User: The target is a phosphoesterase from Bacillota: MRVGIFSDIHGNKYALEEALIKMDEKRIDVNIFCGDAIGYYYYHNEVINILRNMKDIICVLGNHDKMFIDIIDKKRDAKSYFEKYGSSIYKFLNSITEENIYFLRSLPVERNILIDDLKIKIIHGSPWKPIDEYVYPNSDFSRYSHVDFDYVFQGHTHYPMIVKQGNCEIINPGSIGQPRDGGFPSFVVFDTSKKLFEFVSFEYNIDQLLEDIQRVGGEPIYLSNVLRRPLNEK
The starting design is a nanobody of 117 residues: QVQLVESGGGLVQAGGSLRLSCAASGITVSDAVMAWYRQDPGKQRALVARIFSLGGTKYDDSVKGRFTISRDNAKNTVHLQMNSLKPEDTAVYYCNAFDPSTLRHYWGQGTQVTVSS

Folding the sequences together gives this model.
């Protein structure tokens, strides 16, 4: 079985459409989304409509997905989100459909599944803090020796990663919408029969998103600067 | 249910122009990623031009500046304006629709473009 693993779209429909074209070329049977459909960038309904209508997809809730729902529920302040992450929260509040709010509310914080007898945990952060914990490539993985899973698929850091600890492999597919490692957006293809992982990087029309950021105006400079990191020229 | 019907192909002299049209049914062109591909004898289909749902475009380097992909949402059609045609542009051209929600590609029957010297 060929499994597509992707994460951290952050409302970047430009990158998502390119990713989905590449996934189709890889003949993906089942998709796994490790959270953060929204936050930072602007195409919330468009991204959620795609995810909600995809066949054979498993989705979990990310921290930005939760923050937006918490703002609807008045558990978090929209202005505080705006100051740290940009104005996308205001577009969300003005334009998000009830059907798409319902979809976000339906997402579990974690999923435990079997694919071809492989035990897989799907989360955004870590098995111990599924929403918020950052697990970077240089983190301490000793805790993973005690999990009863063949694989843990996670996101949140926007850094592609594969780490083996004991009998468990930990995979982060990187970010579709906002890579942070200076590379391109990426996703992972997992061949369950061969137990092989392939990281797939791709380009998209990033200039359209940069123009959107400029047109909105008044955004934290991070929103554009993180997208302008140079390719690894060496 | 999804059907794509190409038209506008034919024989044209080098330097001339053609406009290919693709009428879509069973899919909304503004919700899909629409494209034109070409196929040379004995080869796989190759991307010529693509238009994404938000209007962004992508072109093969060999046609950049000569071909323009566009769509008419009211008529649910996609077009390829082919200017400054060269003999090497001779191929069967296919309309393609990619539905990102189902990960399915849909293809038209193809239309022959022949550019004579």
């Amino acid at each position: 079985m060929r499994v597509g693993i992707f994460s951290d779209i952050h409302g970047n429909k430009y990158a998502l459409e390119e990713a989905l074209i590449k996934m189709d070329e890889k003949r993906i049977d089942v998709n796994i989304f490790c959270g953060d459909a929204i936050g930072y960038y602007y195409y919330h309904n468009e991204v959620i409509n795609i995810l909600r209508n995809m066949k054979d997809i498993i989705c979990v809730l990310g921290n930005h997905d939760k923050m937006f729902i918490d703002i609807i529920d008045k558990k978090r302040d929209a202005k505080s989100y705006f100051e740290k992450y940009g104005s996308s929260i205001y577009k969300f509040l003005n334009s998000i459909t009830e059907e798409n709010i319902y979809f976000l509310r339906s997402l579990p914080v974690e999923r435990n599944i079997l694919i071809d007898d492989l035990k897989i945990k799907i989360i955004h952060g870590s098995p111990w803090k599924p929403i918020d914990e950052y697990v970077y490539p240089n983190s301490d993985f000793s805790r993973y020796s005690h999990v009863d899973f063949d694989y843990v698929f996670q996101g949140h850091t926007h850094y592609p990663m594969i780490v083996k600890q004991g009998n468990c492999e930990i995979i982060n597919p990187g970010s579709i919408g906002q890579p942070r490692d200076g590379g391109f957006p990426s996703f992972v293809v997992f061949d369950t029969s061969k137990k092989l992982f392939e990281f797939v990087s791709f380009e998209y029309n990033i200039d359209q998103l940069l123009e959107d950021i400029q047109r909105v105006g008044g955004e934290p400079i991070y929103l554009s600067n993180v997208l302008r990191r140079p390719l690894n020229e060496k | 249910q999804v059907q794509l019907v190409e038209s506008g192909g034919g024989l044209v002299q080098a330097g001339g122009s053609l406009r290919l049209s693709c009428a879509a049914s069973g899919i909304t062109v503004s919700d899909a990623v629409m494209a034109w591909y070409r196929q040379d004898p004995g080869k796989q289909r190759a991307l010529v031009a693509r238009i994404f749902s938000l209007g962004g475009t992508k072109y093969d380097d060999s046609v950049k500046g000569r071909f323009t992909i566009s769509r008419d949402n009211a008529k649910n059609t996609v077009h390829l304006q082919m200017n400054s045609l060269k003999p090497e542009d001779t191929a069967v051209y296919y309309c393609n629709a990619f539905d990102p929600s189902t990960l399915r590609h849909y293809w038209g029957q193809g239309t022959q473009v022949t550019v004579s010297s």
How does it sit on the target?

Advisor: It has no reliably predicted position, so its contacts cannot be assigned. All structures and binding changes here come from computation, not from lab measurements. Residues are numbered sequentially along each chain, not by an antibody scheme. The starting design is the current lead until a variant ranks above it.

User: Is the nanobody's L54F variant a gain, a loss or neutral for binding?

Advisor: A predicted loss. Position 54 lies in CDR2, the second of the three binding loops. Phenylalanine keeps it hydrophobic but replaces a branched side chain with a larger, flat ring. Neither version is placed with confidence, so no particular contact explains the drop.

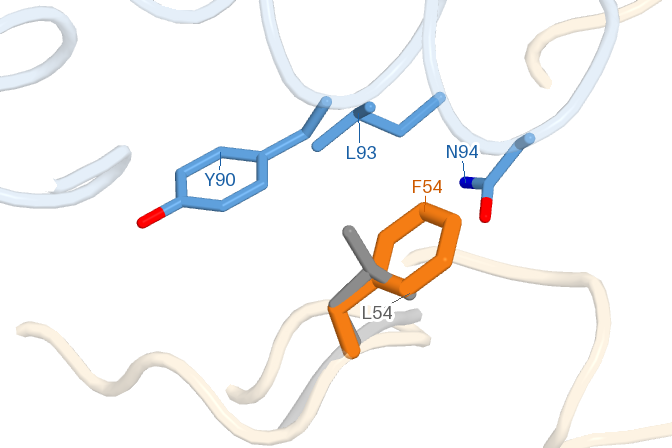
L54F near target Y90, L93 and N94, with the old binder laid onto the new pose, the old side chain in gray, the new one in orange and target residues in blue. Each close-up shows one of several predicted models, with close polar atoms joined by dashes; the text follows the consensus of the predictions, so the two can differ.

User: What is the expected outcome of K58D relative to the current lead?

Advisor: Binding is likely impaired. This CDR2 mutation turns a long, positive side chain into a short, negative one. The charge reversal may be unwelcome, but that is an inference, since the pose is uncertain both before and after.

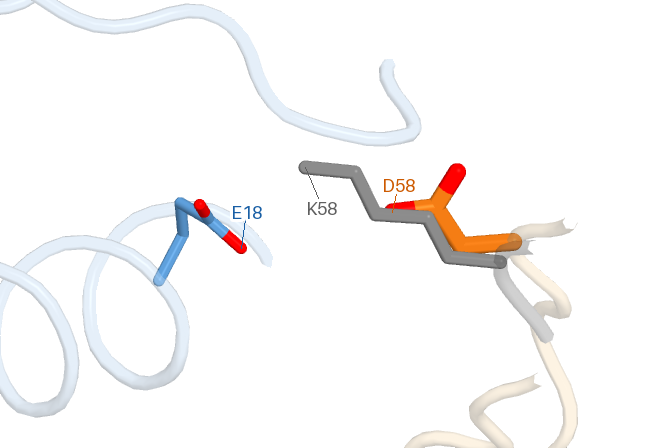
The binder's K58D mutation, shown with target E18.

User: Does G56L push affinity up or down?

Advisor: Down, by prediction. Glycine gives CDR2 unusual backbone freedom, while leucine restricts it and adds hydrophobic bulk. The nanobody still finds no definite position, leaving it unclear which change matters.

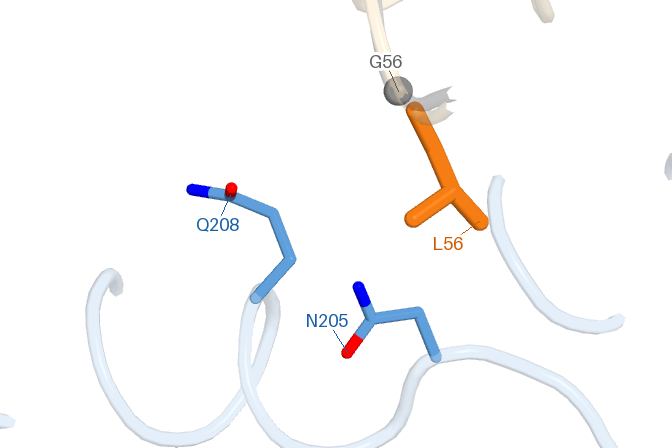
G56L on the binder, with target N205 and Q208.

User: What is the effect of G56R on binding?

Advisor: Negative, as modelled. Arginine puts a long, positively charged side chain at the same CDR2 site. It can form salt bridges and hydrogen bonds, but no dependable pose emerges to show a partner for it.

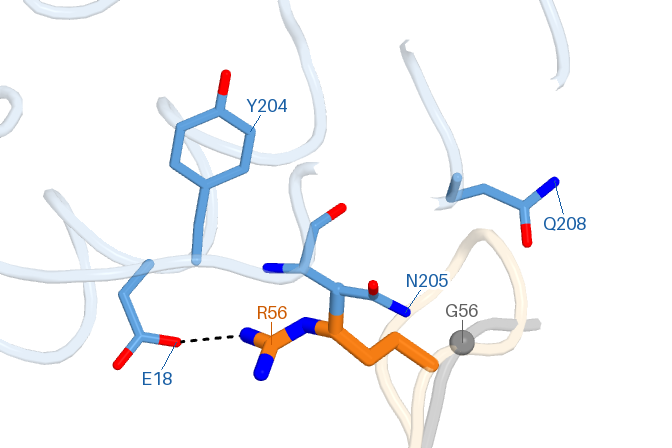
G56R alongside target E18, Y204, N205 and Q208.

User: Is it correct to say that S53K outperforms the current lead?

Advisor: No, it is predicted to underperform. A small hydroxyl side chain in CDR2 gives way to a long, charged one. Either size or charge could be responsible, and with both placements unresolved, contacts cannot separate them.

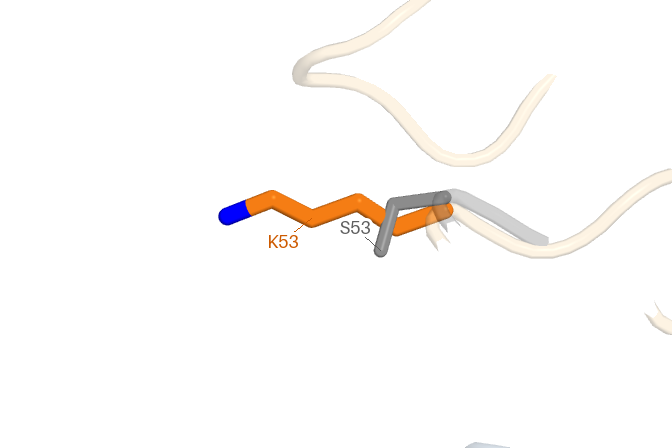
S53K with the old binder laid onto the new pose, and no target residue near enough to draw.

User: How would you label F98Y: gain, loss or neutral?

Advisor: A computed loss. Tyrosine keeps the aromatic ring at this CDR3 position and adds a hydroxyl. Burying that group without a hydrogen-bond partner can be costly, though the pose is too uncertain to tell whether that happens here.

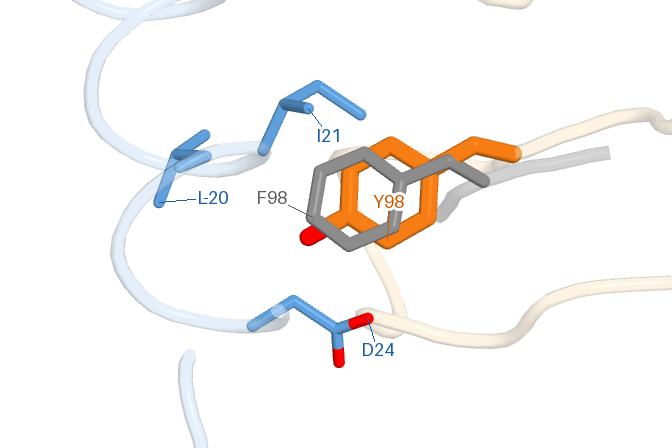
F98Y with target L20, I21 and D24.

User: How is S53L expected to compare with the current lead?

Advisor: Its predicted binding is weaker, again without a trustworthy pose. Leucine and lysine differ in chemistry, but both are larger than serine and lack its hydroxyl. Their shared result suggests that this CDR2 position prefers a small, polar side chain.

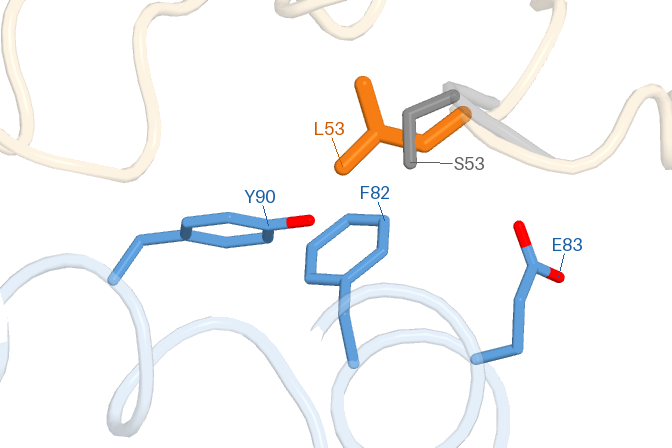
S53L near target F82, E83 and Y90, with the old binder overlaid on the new pose.

User: Which way does F98M move affinity?

Advisor: Down, in the prediction. Methionine keeps this CDR3 site hydrophobic but trades a rigid ring for a flexible chain. Hydrophobicity alone seems insufficient, although there are no reliable contacts to confirm that reading.

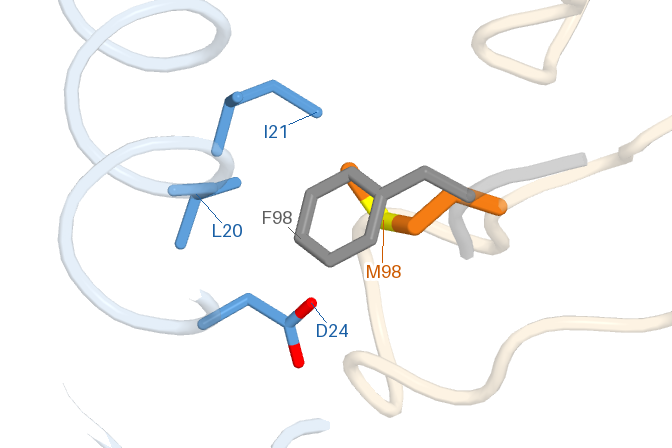
F98M beside target L20, I21 and D24.

User: What is the effect of F52W?

Advisor: Negative, as computed. Tryptophan enlarges the aromatic side chain at this CDR2 position and adds a hydrogen-bond donor. The nanobody's placement stays unsettled, so the cause is open.

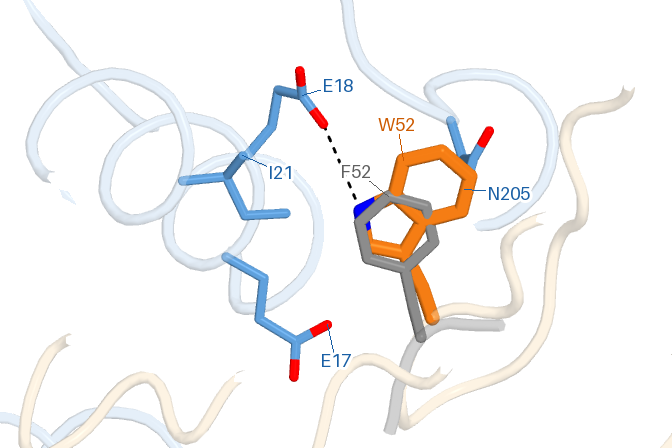
F52W with target E17, E18, I21 and N205.

User: Would it be accurate to say that G56N outperforms the current lead?

Advisor: Yes, it is predicted to bind better. With glycine there is no clear pose, whereas this variant settles on the target, with its CDR2 residue N56 resting against target Y14 and Q208. Since leucine and arginine both rank below glycine, simply adding a side chain is not enough. A compact, neutral amide plausibly suits the neighboring tyrosine and glutamine better. G56N is carried forward in the current lead.

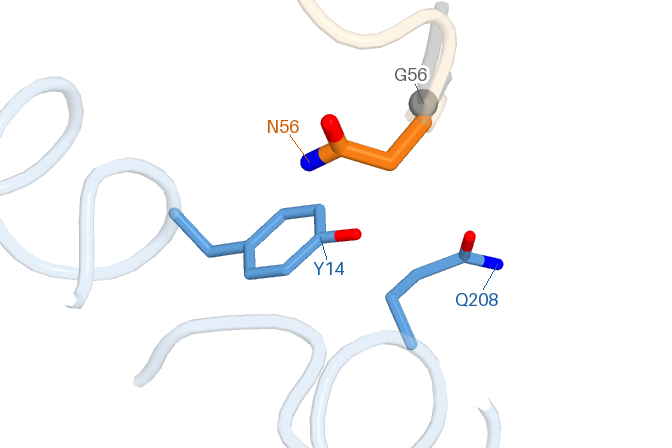
G56N next to target Y14 and Q208.

User: On that background, is L54W a gain, a loss or neutral?

Advisor: A large predicted loss. In the current lead, the binder's L54 nestles against target K13 and Y14, on a helix, and Y43, in a loop. With tryptophan, the nanobody no longer has a well-defined position. The space between the tyrosines and the lysine's hydrocarbon stem probably accommodates leucine but not a double ring. The earlier drop with phenylalanine fits that idea, and L54 stays.

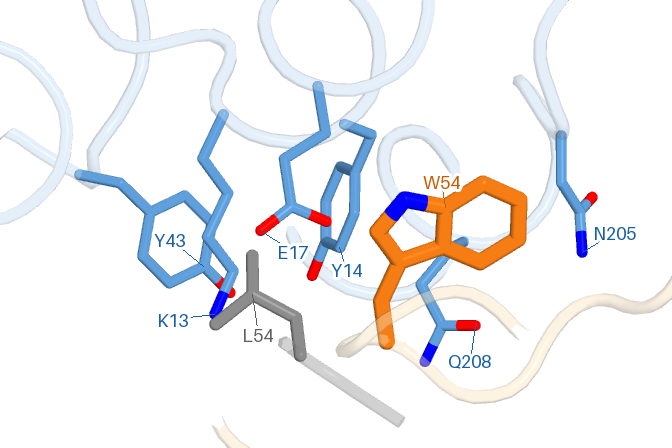
L54W among target K13, Y14, E17, Y43, N205 and Q208.

User: What binding outcome is expected for A32Y against the current lead?

Advisor: Likely improved. Neither alanine nor tyrosine at this CDR1 position keeps a consistent contact with the target, but the binder's F52 gains packing against target E17. The larger side chain may help by shaping the neighboring loops, though direct contacts do not explain the gain. A32Y joins G56N in the current lead.

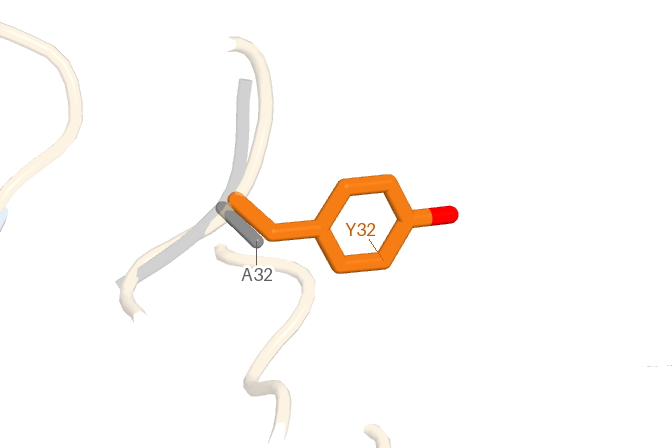
A32Y on the binder, with no target residue close enough to be shown.

User: Does S101Y send affinity up or down?

Advisor: Sharply down, as modelled. The binder's S101, in CDR3, lies against target N53. Tyrosine keeps that contact and also reaches target N49 and I50, but the binder's adjacent P100 loses its own contact with I50. The ring may displace the proline, so touching more residues need not mean a better fit. Serine is retained.

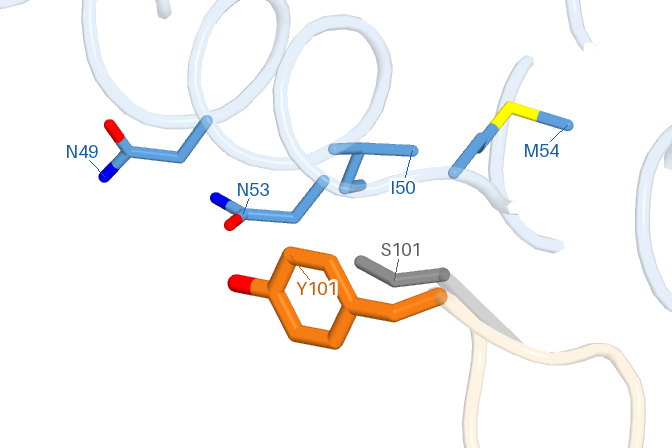
S101Y with target N49, I50, N53 and M54.

User: What does F98L do to binding?

Advisor: The predicted effect is negative, and strongly so. The binder's F98 sits against L20, I21 and D24 on a target helix, and with leucine the whole pose becomes uncertain. Together with the methionine result, this suggests that the hydrophobic patch favors a broad, flat ring over an aliphatic chain. The current lead is unchanged.

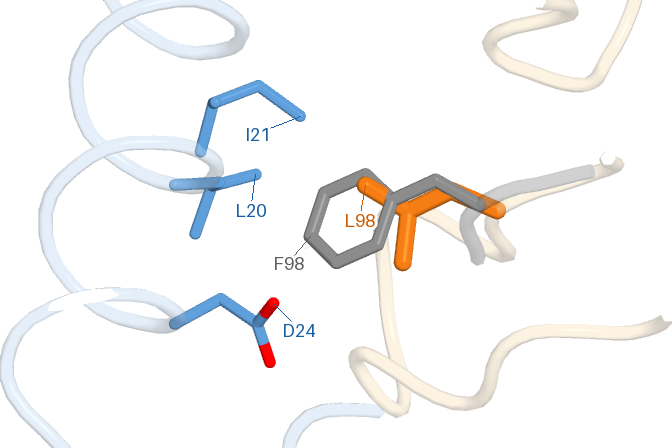
F98L alongside target L20, I21 and D24.

User: Is it correct that H105R beats the current lead?

Advisor: No, its computed binding is poorer. The binder's H105, in CDR3, hydrogen-bonds to target D24, and arginine forms a salt bridge with the same residue. Pairing opposite charges looks attractive, so the contact alone does not explain the loss. The cost of ordering and desolvating a long, charged side chain may outweigh the benefit. Histidine stays.

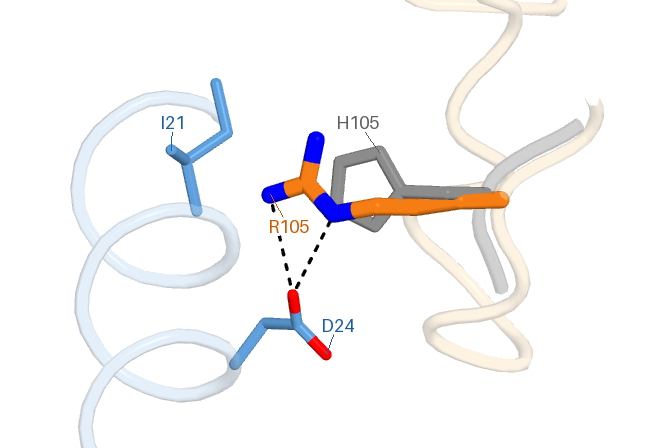
H105R near target I21 and D24.

User: Does T102L count as a gain, a loss or neutral?

Advisor: A predicted gain. Threonine at this CDR3 position has no lasting contact with the target, while leucine leans on target K55, in a loop, probably using the lysine's hydrocarbon stem. The binder's neighboring S101 also gains a hydrogen bond to the backbone of target I50 and packs against target M54. This stretch of CDR3 therefore appears better seated. The current lead now carries G56N, A32Y and T102L.

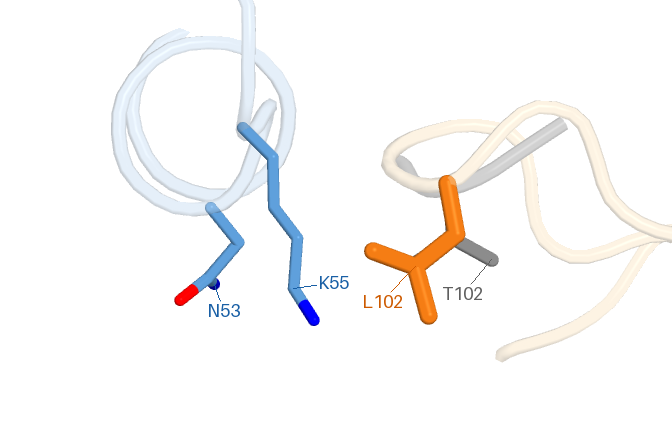
T102L with target N53 and K55.

User: What is expected of F98W relative to the current lead?

Advisor: Binding is predicted to be greatly impaired. Like phenylalanine, tryptophan touches target L20, I21 and D24, and it adds a hydrogen bond to D24. Elsewhere, however, binder V33 loses contact with target E17, and binder L103 loses contact with target L20. The bigger ring may prop the surfaces apart, costing more than the new bond supplies. F98 is kept.

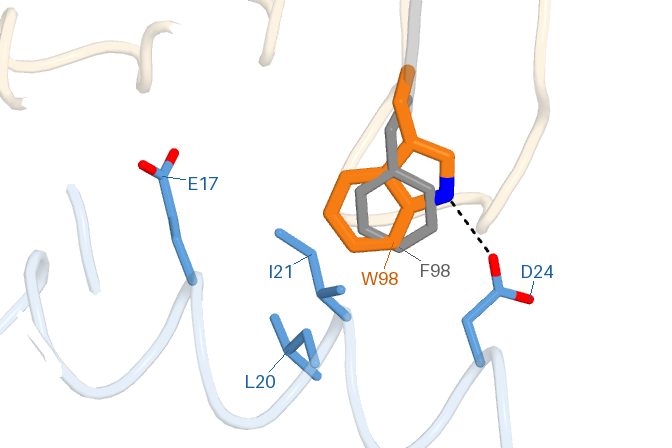
F98W among target E17, L20, I21 and D24.

User: Which design is best overall?

Advisor: The variant combining A32Y, G56N and T102L. Its predicted binding is far better than that of the starting design, and its interface is modelled with confidence.
Its sequence is: QVQLVESGGGLVQAGGSLRLSCAASGITVSDYVMAWYRQDPGKQRALVARIFSLGNTKYDDSVKGRFTISRDNAKNTVHLQMNSLKPEDTAVYYCNAFDPSLLRHYWGQGTQVTVSS

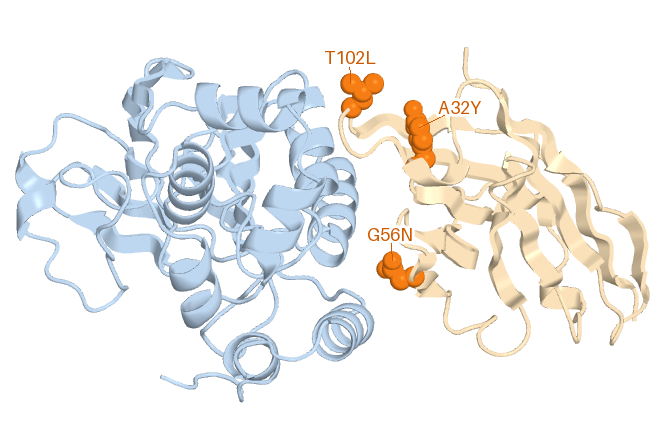
The whole final complex, with the target in pale blue, the binder in pale orange and the side chains that differ from the start as orange spheres.

User: What does this target want from a binder?

Advisor: The predictions favor close packing along the target's helical surface from K13 to D24. On the binder, phenylalanine at 98 covers target L20, I21 and D24, supported by L103 on target L20 and R50 on target I21. Binder F52 spans target E17, E18 and I21, with V33 also against E17. Binder L54 fits against target K13, Y14 and Y43, and a compact amide at 56 rests on Y14.

They also favor well-placed polar groups around that packing. Binder S53 hydrogen-bonds to target K13 and E17, binder K58 forms a salt bridge with target E18, and binder H105 hydrogen-bonds to target D24.

At a second patch, formed by target I50, N53, M54 and K55, the favored binder arrangement is proline at 100, a small hydrogen-bonding serine at 101 and leucine at 102. Tyrosine at binder position 32 seems to help indirectly.

The predictions argue against enlarging binder residues 52, 53, 54 or 101, reversing the charge at 58, placing leucine or arginine at 56, or using arginine at 105. At 98, tyrosine, methionine, leucine and tryptophan all rank below phenylalanine. Overall, they favor side chains that fit the available space while preserving their neighbors' contacts.